Antibody substitutions against a Helicobacter TfoX domain protein

The target is the TfoX N-terminal domain-containing protein from Helicobacter: MATSKEYKDYVLEQLQECAAGLSEGSNGRLESYTFSARKMFGEYCVYIQDSTSMQKPKALFLLCDECVFLKQYVCLDSLLEHCQKGKPYPGAKEWWIIDIDSKELLQEIITNLAPILCAKNAL

The starting antibody Fv, numbered sequentially along each chain, is: VH: QVQLVQSGAEVKKPGSSVKVSCKASGGNFIRATISWVRQAPGQGLEYLGRIRVKFGIINYNEKFKGRVTITADKSTSTAYMELSSLRSEDTAVYYCARDDNSKSYSGDGFAVWGQGTMVTVSS VL: DVVMTQSPLSLPVTLGQPASISCRSSQSLVGSYGSNRVNWFQQRPGQSPRRLIYKVSNRDSGVPDRFSGSGSGTDFTLKISRVEAEDVGVYYCMQDYRKPPTFGQGTKLEIK

Predicted complex (target, then binder):
């Protein structure tokens, strides 16, 4: 098995704690975001959802080999310019490899990306 | 079956650096998370940082950021911790520890411990 | 940083009697997804730490069943149902839920 349930649960906890911290400081909609995961062939996909929206959860991270992968969204190019890259699976493009233990980084990722992923702009 | 064997004791002068090695045998080193902890004489345990070996993802305790460098050599199954700008209060036993080889990541990564390396800093 | 406070710091116990060690965190360690990442370690004199309990209540392989862990939120307990001579040493709790991981100050268990 490449990614354990325990690691997946840990990732979800880091994200939920990050979102709760942003809510305390912002009064913002970030407190409405929730996170879930689905297992796929011993790996996981992590989703983000705006609980106030009727839209389905959107893919946020892939968890492969106990590492967190994020697509190279242009809005994050400056934030993640020094970030390591790797392929989450054979044949994939390179994705950014995210340090899930960096609360500040997670907060910045969510702040910039969640509105784009969860907005009614693109399905 | 997983074992961690550390390098021998060192006596250092203030202002110098020390590099402690931690050689792993058994288990799968590439999937390992190697953590570093120290214990000053008669004192408790203090976390320094950890490395997730496969992609070289490192998390440092902010207290030591800038003085601690953690690395791993996949070809020799050896992790290293280097502490620079040594002071007398850095006198301690330095331990490496890792996750259990029965899980790829448990979140508990302190399952197996090395024997410890005494580092003495004295003028 | 989360402060882990152990009580008592010194625990003299008669052979065969129960022992209980408390650990309190300065912040809640209960996550939204149910994870409590509190571990217990034993350090015998002159030895490296040995993990006894992980994720609050799970015994590691080879740990005698007289050791048990419990707790949630901010209050955690290690119990030894019947202390044996080999149990002498210092016991540490640790949290690895909030970064950085932090340890309690240790409880020295001695035989009376």
């Amino acid at each position: 098995m490449a990614t354990s349930k325990e690691y997946k649960d840990y990732v979800l906890e880091q994200l939920q704690e990050c979102a709760a911290g942003l809510s305390e400081g912002s009064n913002g909609r970030l407190e409405s975001y929730t996170f879930s995961a689905r297992k796929m062939f011993g790996e996981y996909c992590v989703y983000i959802q705006d609980s106030t929206s009727m839209q389905k959860p959107k893919a946020l991270f892939l968890l492969c080999d106990e590492c967190v992968f994020l697509k190279q969204y242009v809005c994050l190019d400056s934030l993640l310019e020094h970030c390591q890259k790797g392929k989450p699976y054979p044949g994939a493009k390179e994705w950014w490899i995210i340090d899930i233990d960096s609360k500040e980084l997670l907060q910045e990722i969510i702040t910039n990306l969640a509105p784009i992923l969860c907005a009614k702009n693109a399905l | 079956q997983v074992q961690l064997v550390q390098s021998g004791a060192e006596v250092k002068k203030p202002g110098s650096s020390v590099k402690v090695s931690c050689k792993a045998s058994g288990g799968n080193f590439i999937r390992a998370t190697i953590s570093w902890v120290r214990q000053a004489p008669g004192q408790g345990l203090e976390y320094l940082g950890r490395i997730r070996v496969k992609f070289g993802i490192i998390n440092y305790n902010e207290k030591f950021k800038g003085r601690v460098t953690i690395t791993a050599d996949k070809s020799t199954s050896t992790a290293y911790m280097e502490l620079s700008s040594l002071r007398s209060e850095d006198t301690a036993v330095y331990y490496c520890a890792r996750d259990d080889n029965s899980k790829s990541y448990s979140g508990d990564g302190f399952a197996v411990w090395g024997q410890g390396t005494m580092v003495t800093v004295s003028s | 940083d989360v402060v882990m406070t152990q009580s008592p710091l010194s625990l003299p116990v008669t052979l065969g009697q129960p022992a209980s060690i408390s650990c309190r965190s300065s912040q809640s360690l209960v996550g939204s997804y149910g994870s409590n990442r509190v571990n217990w370690f034993q350090q015998r004199p002159g030895q490296s730490p040995r993990r006894l309990i992980y994720k609050v209540s799970n015994r590691d392989s080879g740990v005698p069943d007289r050791f048990s862990g419990s707790g949630s939120g901010t209050d955690f307990t290690l119990k030894i149902s019947r202390v044996e001579a080999e149990d002498v040493g210092v016991y540490y709790c640790m949290q690895d839920y909030r970064k950085p991981p932090t340890f309690g100050q240790g409880t020295k268990l001695e035989i009376k």

All structures and binding outcomes here are predictions from computed models of the interface, not measurements.

What happens when heavy-chain Lys103 to Tyr is combined with light-chain Tyr97 to Phe? The pair is expected to enhance affinity, and this candidate becomes the parent, the design on which further substitutions are made. The heavy-chain lysine has no steady partner, whereas the tyrosine grazes target Met1 and Glu66. Either ring at light-chain position 97 rests against target Glu13. Elsewhere, light-chain Arg98 no longer sits near target Lys103, which may relieve repulsion between positive charges. Neither substitution can be credited alone.

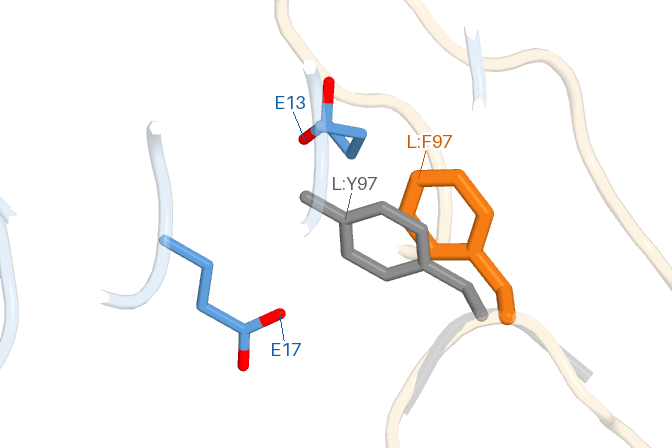
Light-chain Tyr97 to Phe is shown near target Glu13 and Glu17, with the old side chain gray, the new one orange and target residues blue. Throughout, dashed lines are the polar contacts of just the one model drawn; only those that persist from model to model count as bonds in the text.

How does light-chain Gly31 to Ser fare? It is expected to reduce affinity sharply. The glycine only brushes target Glu13, yet with serine the complex cannot be modeled reliably. The loop may lack room for a side chain, or may need a backbone shape that glycine adopts most easily.

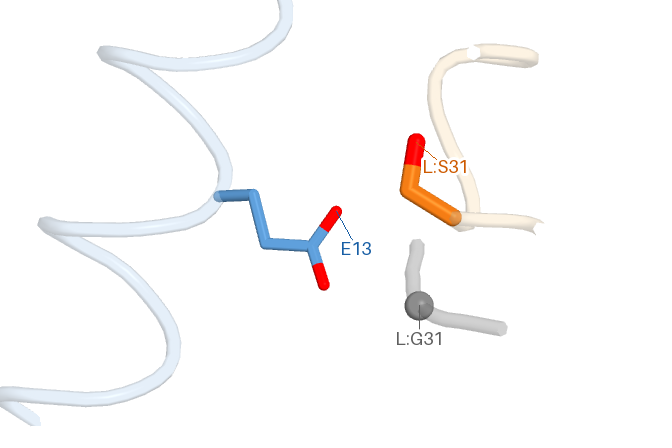
Light-chain Gly31 to Ser is shown beside target Glu13.

What about heavy-chain Arg52 to Pro? A large reduction in affinity is expected. In the parent, this CDR-H2 arginine hydrogen-bonds to target Tyr7 and to the backbone of target Glu66. Proline can donate neither bond and also constrains the loop, which may be why no dependable binding arrangement emerges.

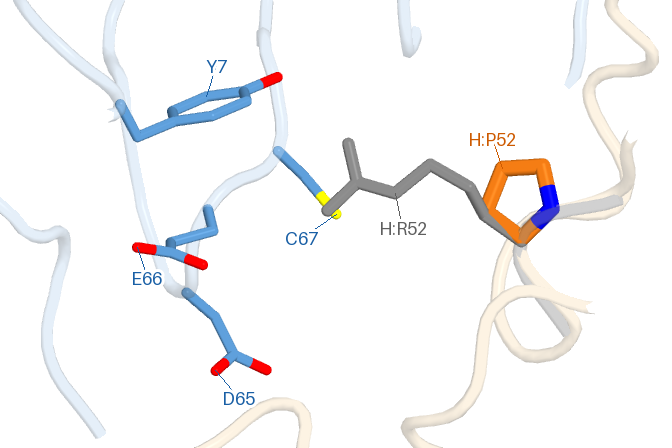
Heavy-chain Arg52 to Pro is laid onto the parent's pose, with target Tyr7, Asp65, Glu66 and Cys67.

And if the substitution is heavy-chain Arg52 to Thr? This too is expected to reduce affinity greatly, and the antibody's placement is again uncertain. Proline's rigidity is therefore unlikely to be the whole explanation. Threonine can form hydrogen bonds, but it is uncharged and probably too short to reach the arginine's partners.

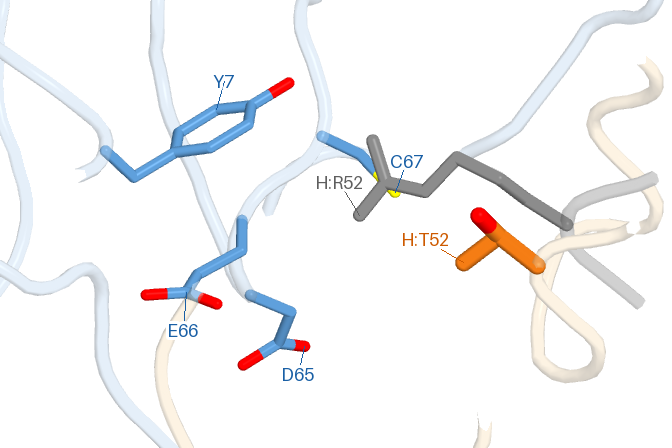
Heavy-chain Arg52 to Thr appears with target Tyr7, Asp65, Glu66 and Cys67.

What follows from light-chain Tyr33 to Lys? The candidate is expected to have reduced affinity. The CDR-L1 tyrosine lies against target Asp9, Leu12, Glu13 and Gln16, hydrogen-bonds to the backbone of target Phe35, and bonds through its own backbone to target Glu13. Lysine keeps only the contact with Asp9. The antibody also shifts, gaining a backbone hydrogen bond from heavy-chain Gly56 to target Gln84 while other residues lose contacts with target Tyr10, Glu13 and Asp99. Despite its acidic residues, this patch seems to prefer a broad ring to a positive charge.

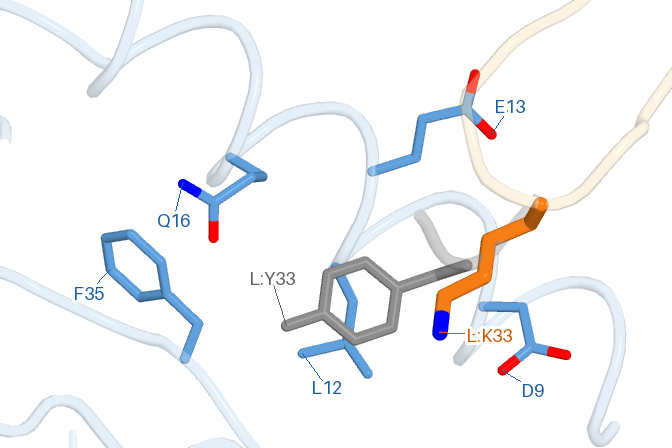
Light-chain Tyr33 to Lys is shown among target Asp9, Leu12, Glu13, Gln16 and Phe35.

Which way does light-chain Asp96 to Ile move the prediction? It is expected to reduce affinity. The aspartate's faint contact with target Tyr10 disappears, as does the hydrogen bond from light-chain Lys99 to that tyrosine. The aspartate may thus act indirectly, helping to arrange its CDR-L3 neighbors.

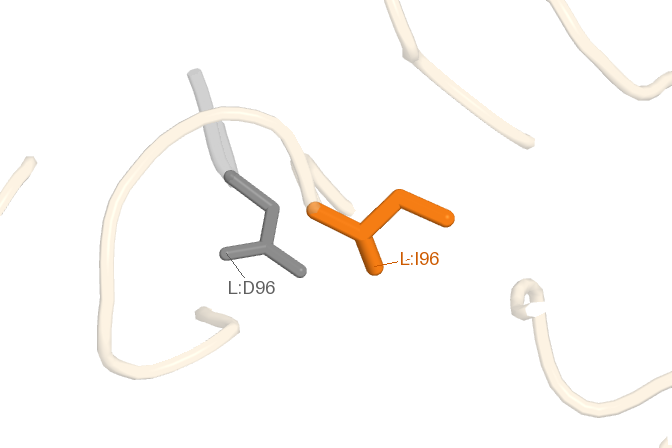
Light-chain Asp96 to Ile is shown with no target residue near enough to draw.

What does heavy-chain Tyr105 to Ile do? Affinity is expected to be much reduced. This CDR-H3 tyrosine nestles against target Tyr7 and Tyr10 while its backbone hydrogen-bonds to target Glu66. With isoleucine, the model finds no convincing fit, suggesting that a branched hydrophobic group cannot replace a flat ring among these aromatic residues.

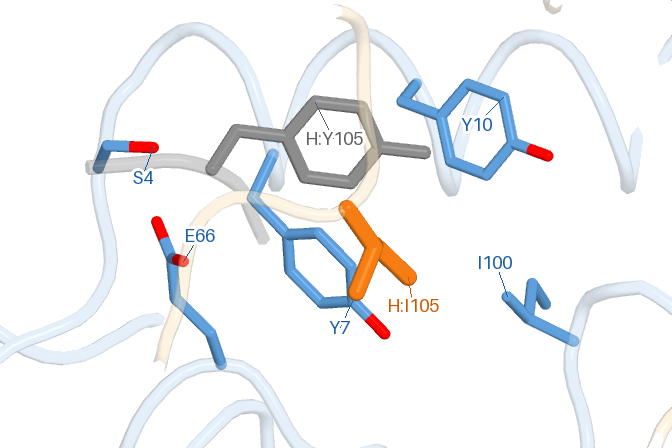
Heavy-chain Tyr105 to Ile is overlaid on the parent's pose, with target Ser4, Tyr7, Tyr10, Glu66 and Ile100.

How does heavy-chain Arg52 to Lys compare with the parent? It is expected to enhance affinity and is carried forward. Lysine keeps the hydrogen bond to the backbone of target Glu66 and gives up the one to target Tyr7. Taken with proline and threonine, this suggests that the position needs a long, positive side chain that reaches that backbone. The contacts do not explain why lysine surpasses arginine.

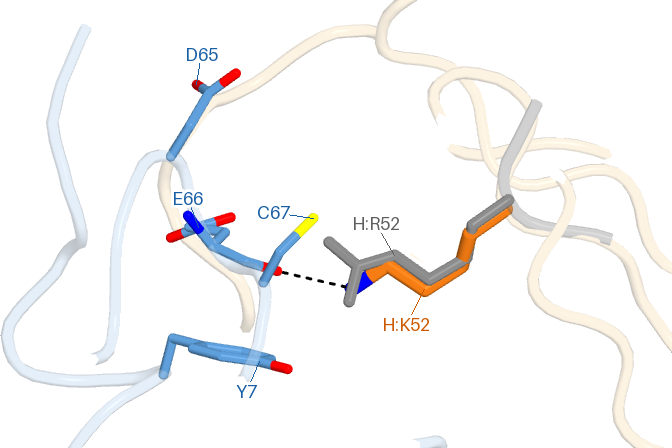
Heavy-chain Arg52 to Lys is drawn with target Tyr7, Asp65, Glu66 and Cys67.

On this new parent, what comes of heavy-chain Lys54 to His? The substitution is expected to reduce affinity steeply. A salt bridge with target Asp65 becomes a hydrogen bond. Heavy-chain Arg31 gains packing against that aspartate, while heavy-chain Asn59 loses its bond to the backbone of target Asp101. Histidine is shorter and mostly neutral, so the missing charge pair is a likely cause.

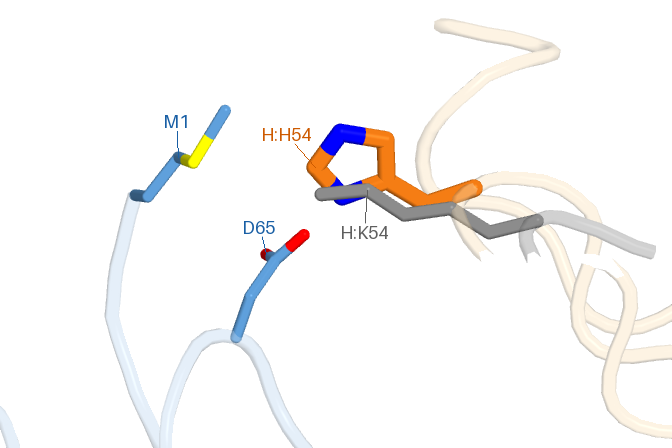
Heavy-chain Lys54 to His is shown near target Met1 and Asp65.

What if heavy-chain Ser104 to Tyr comes together with light-chain Phe97 to Met? A large reduction in affinity is expected, and the bound structure becomes uncertain. In the parent, the serine lightly touches target Ser4, Glu6 and Glu66, while the phenylalanine rests on target Glu13 and bonds through its backbone to target Gln14. Crowding by the new tyrosine, loss of the light-chain ring, or both could be responsible.

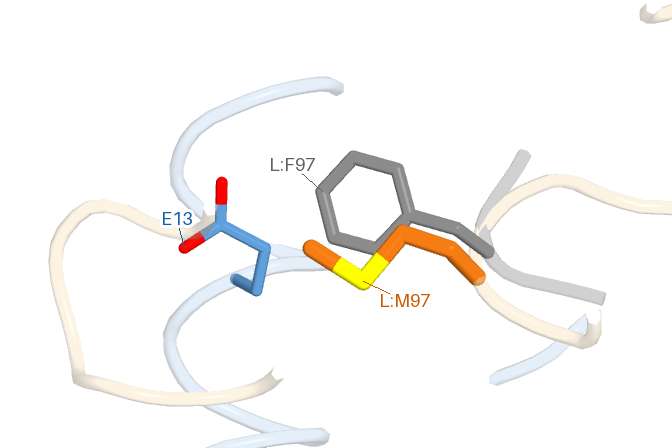
Light-chain Phe97 to Met appears beside target Glu13.

Where does light-chain Arg37 to Asn lead? It is expected to reduce affinity greatly. The arginine lies against target Tyr10, and the asparagine candidate yields no trustworthy complex. A short, neutral amide probably cannot supply the reach or charge that arginine offers here.

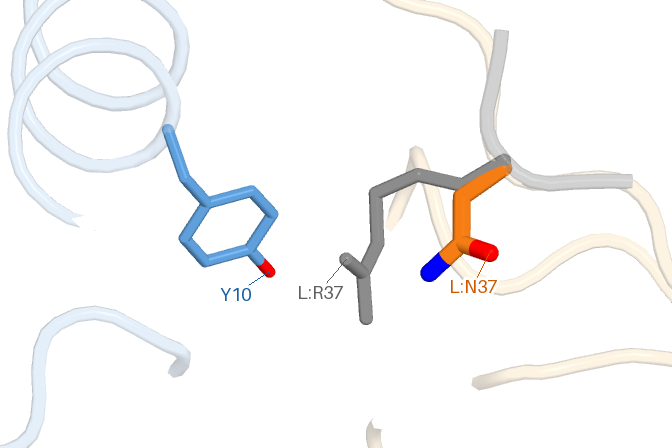
Light-chain Arg37 to Asn is laid onto the parent's pose beside target Tyr10.

How about light-chain Gly31 to Tyr? Affinity is expected to be sharply reduced. In place of glycine's slight touch on target Glu13, there is no reliable arrangement to inspect. Since a small side chain and a large one fare alike, the position seems to need glycine itself.

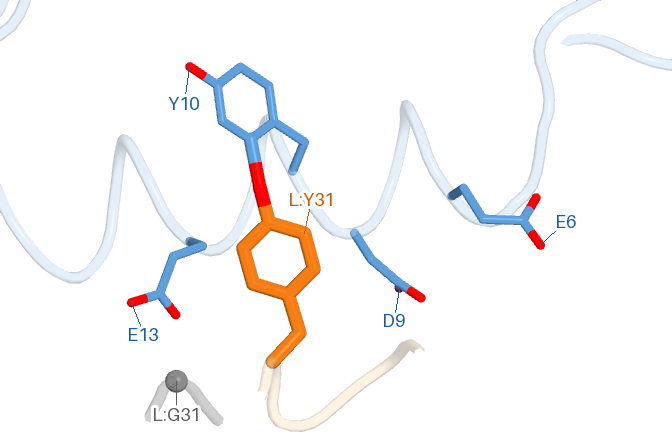
Light-chain Gly31 to Tyr is shown with target Glu6, Asp9, Tyr10 and Glu13.

What results from pairing heavy-chain Ser106 to Ala with light-chain Lys99 to Glu? Together they are expected to reduce affinity greatly, and the antibody can no longer be placed with confidence. The serine only skims target Glu6, but the lysine hydrogen-bonds to target Tyr10 and both packs and forms a salt bridge with target Asp101. Glutamate would plausibly repel that aspartate, although the two substitutions' effects cannot be separated.

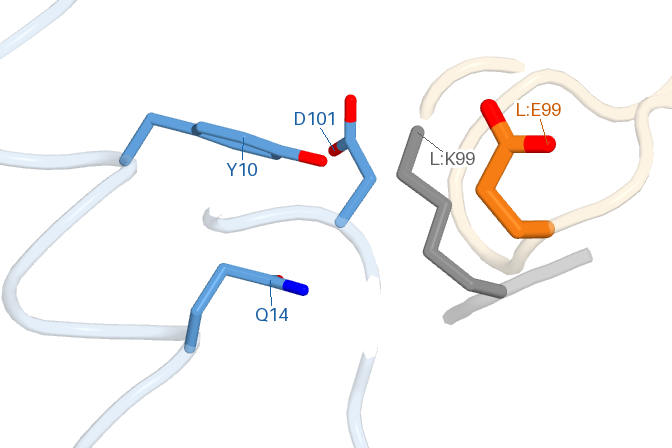
Light-chain Lys99 to Glu is drawn with target Tyr10, Gln14 and Asp101.

What is the effect of heavy-chain Asn59 to Leu? Affinity is expected to stay about the same, so the parent keeps asparagine. A hydrogen bond to the backbone of target Asp101 gives way to packing against the same residue, apparently an even trade.

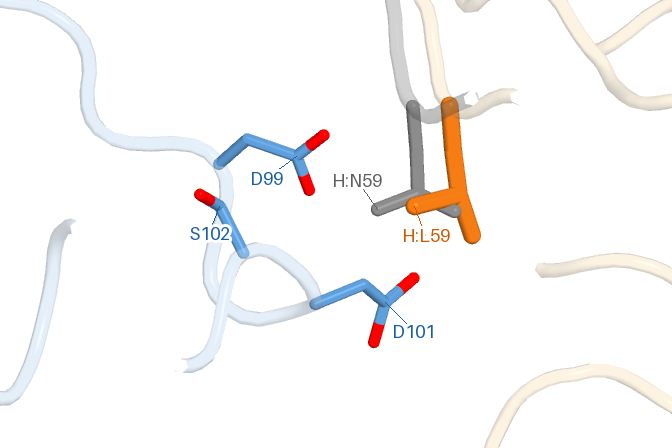
Heavy-chain Asn59 to Leu is shown near target Asp99, Asp101 and Ser102.

How does heavy-chain Phe55 to Tyr turn out? It is expected to enhance affinity greatly, and the candidate becomes the parent. Both rings sit on the hydrophobic patch formed by target Cys67, Phe69 and Ile97. The added hydroxyl might suit the polar edge of that patch, but the unchanged contacts do not account for the gain.

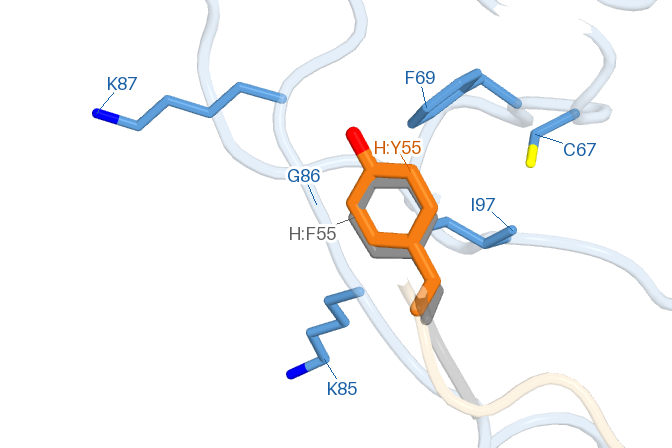
Heavy-chain Phe55 to Tyr appears with target Cys67, Phe69, Lys85, Gly86, Lys87 and Ile97.

This candidate is the best overall, with predicted affinity far above that of the start. It carries heavy-chain Arg52 to Lys, Phe55 to Tyr and Lys103 to Tyr, along with light-chain Tyr97 to Phe.

Its sequence is: VH: QVQLVQSGAEVKKPGSSVKVSCKASGGNFIRATISWVRQAPGQGLEYLGRIKVKYGIINYNEKFKGRVTITADKSTSTAYMELSSLRSEDTAVYYCARDDNSYSYSGDGFAVWGQGTMVTVSS VL: DVVMTQSPLSLPVTLGQPASISCRSSQSLVGSYGSNRVNWFQQRPGQSPRRLIYKVSNRDSGVPDRFSGSGSGTDFTLKISRVEAEDVGVYYCMQDFRKPPTFGQGTKLEIK

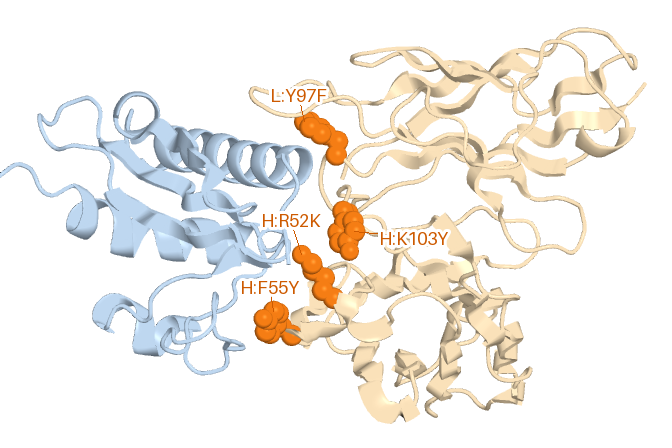
The whole final complex is shown with the target pale blue, the antibody pale orange and side chains that differ from the start as orange spheres.

What, then, does this target want from a binder? The predictions favor aromatic rings at three sites: heavy-chain Tyr55 on target Cys67, Phe69 and Ile97, heavy-chain Tyr105 against target Tyr7 and Tyr10, and light-chain Tyr33 along the target helix from Asp9 to Gln16. Heavy-chain Tyr103 and light-chain Phe97 are favored as a pair.

Around these rings, the predictions favor long, positive side chains facing a largely acidic surface. Heavy-chain Lys52 reaches the backbone of target Glu66, and heavy-chain Lys54 pairs with target Asp65. In the final model, light-chain Arg37 pairs with target Glu6, while light-chain Lys99 rests against target Tyr10 and Asp101.

Heavy-chain position 59 accepts asparagine or leucine, but light-chain Gly31 and Asp96 appear worth keeping despite their slight contact with the target. The changes to avoid, by these predictions, are replacing the interface rings with nonaromatic groups, shortening or neutralizing the positive side chains, and adding a side chain at light-chain position 31.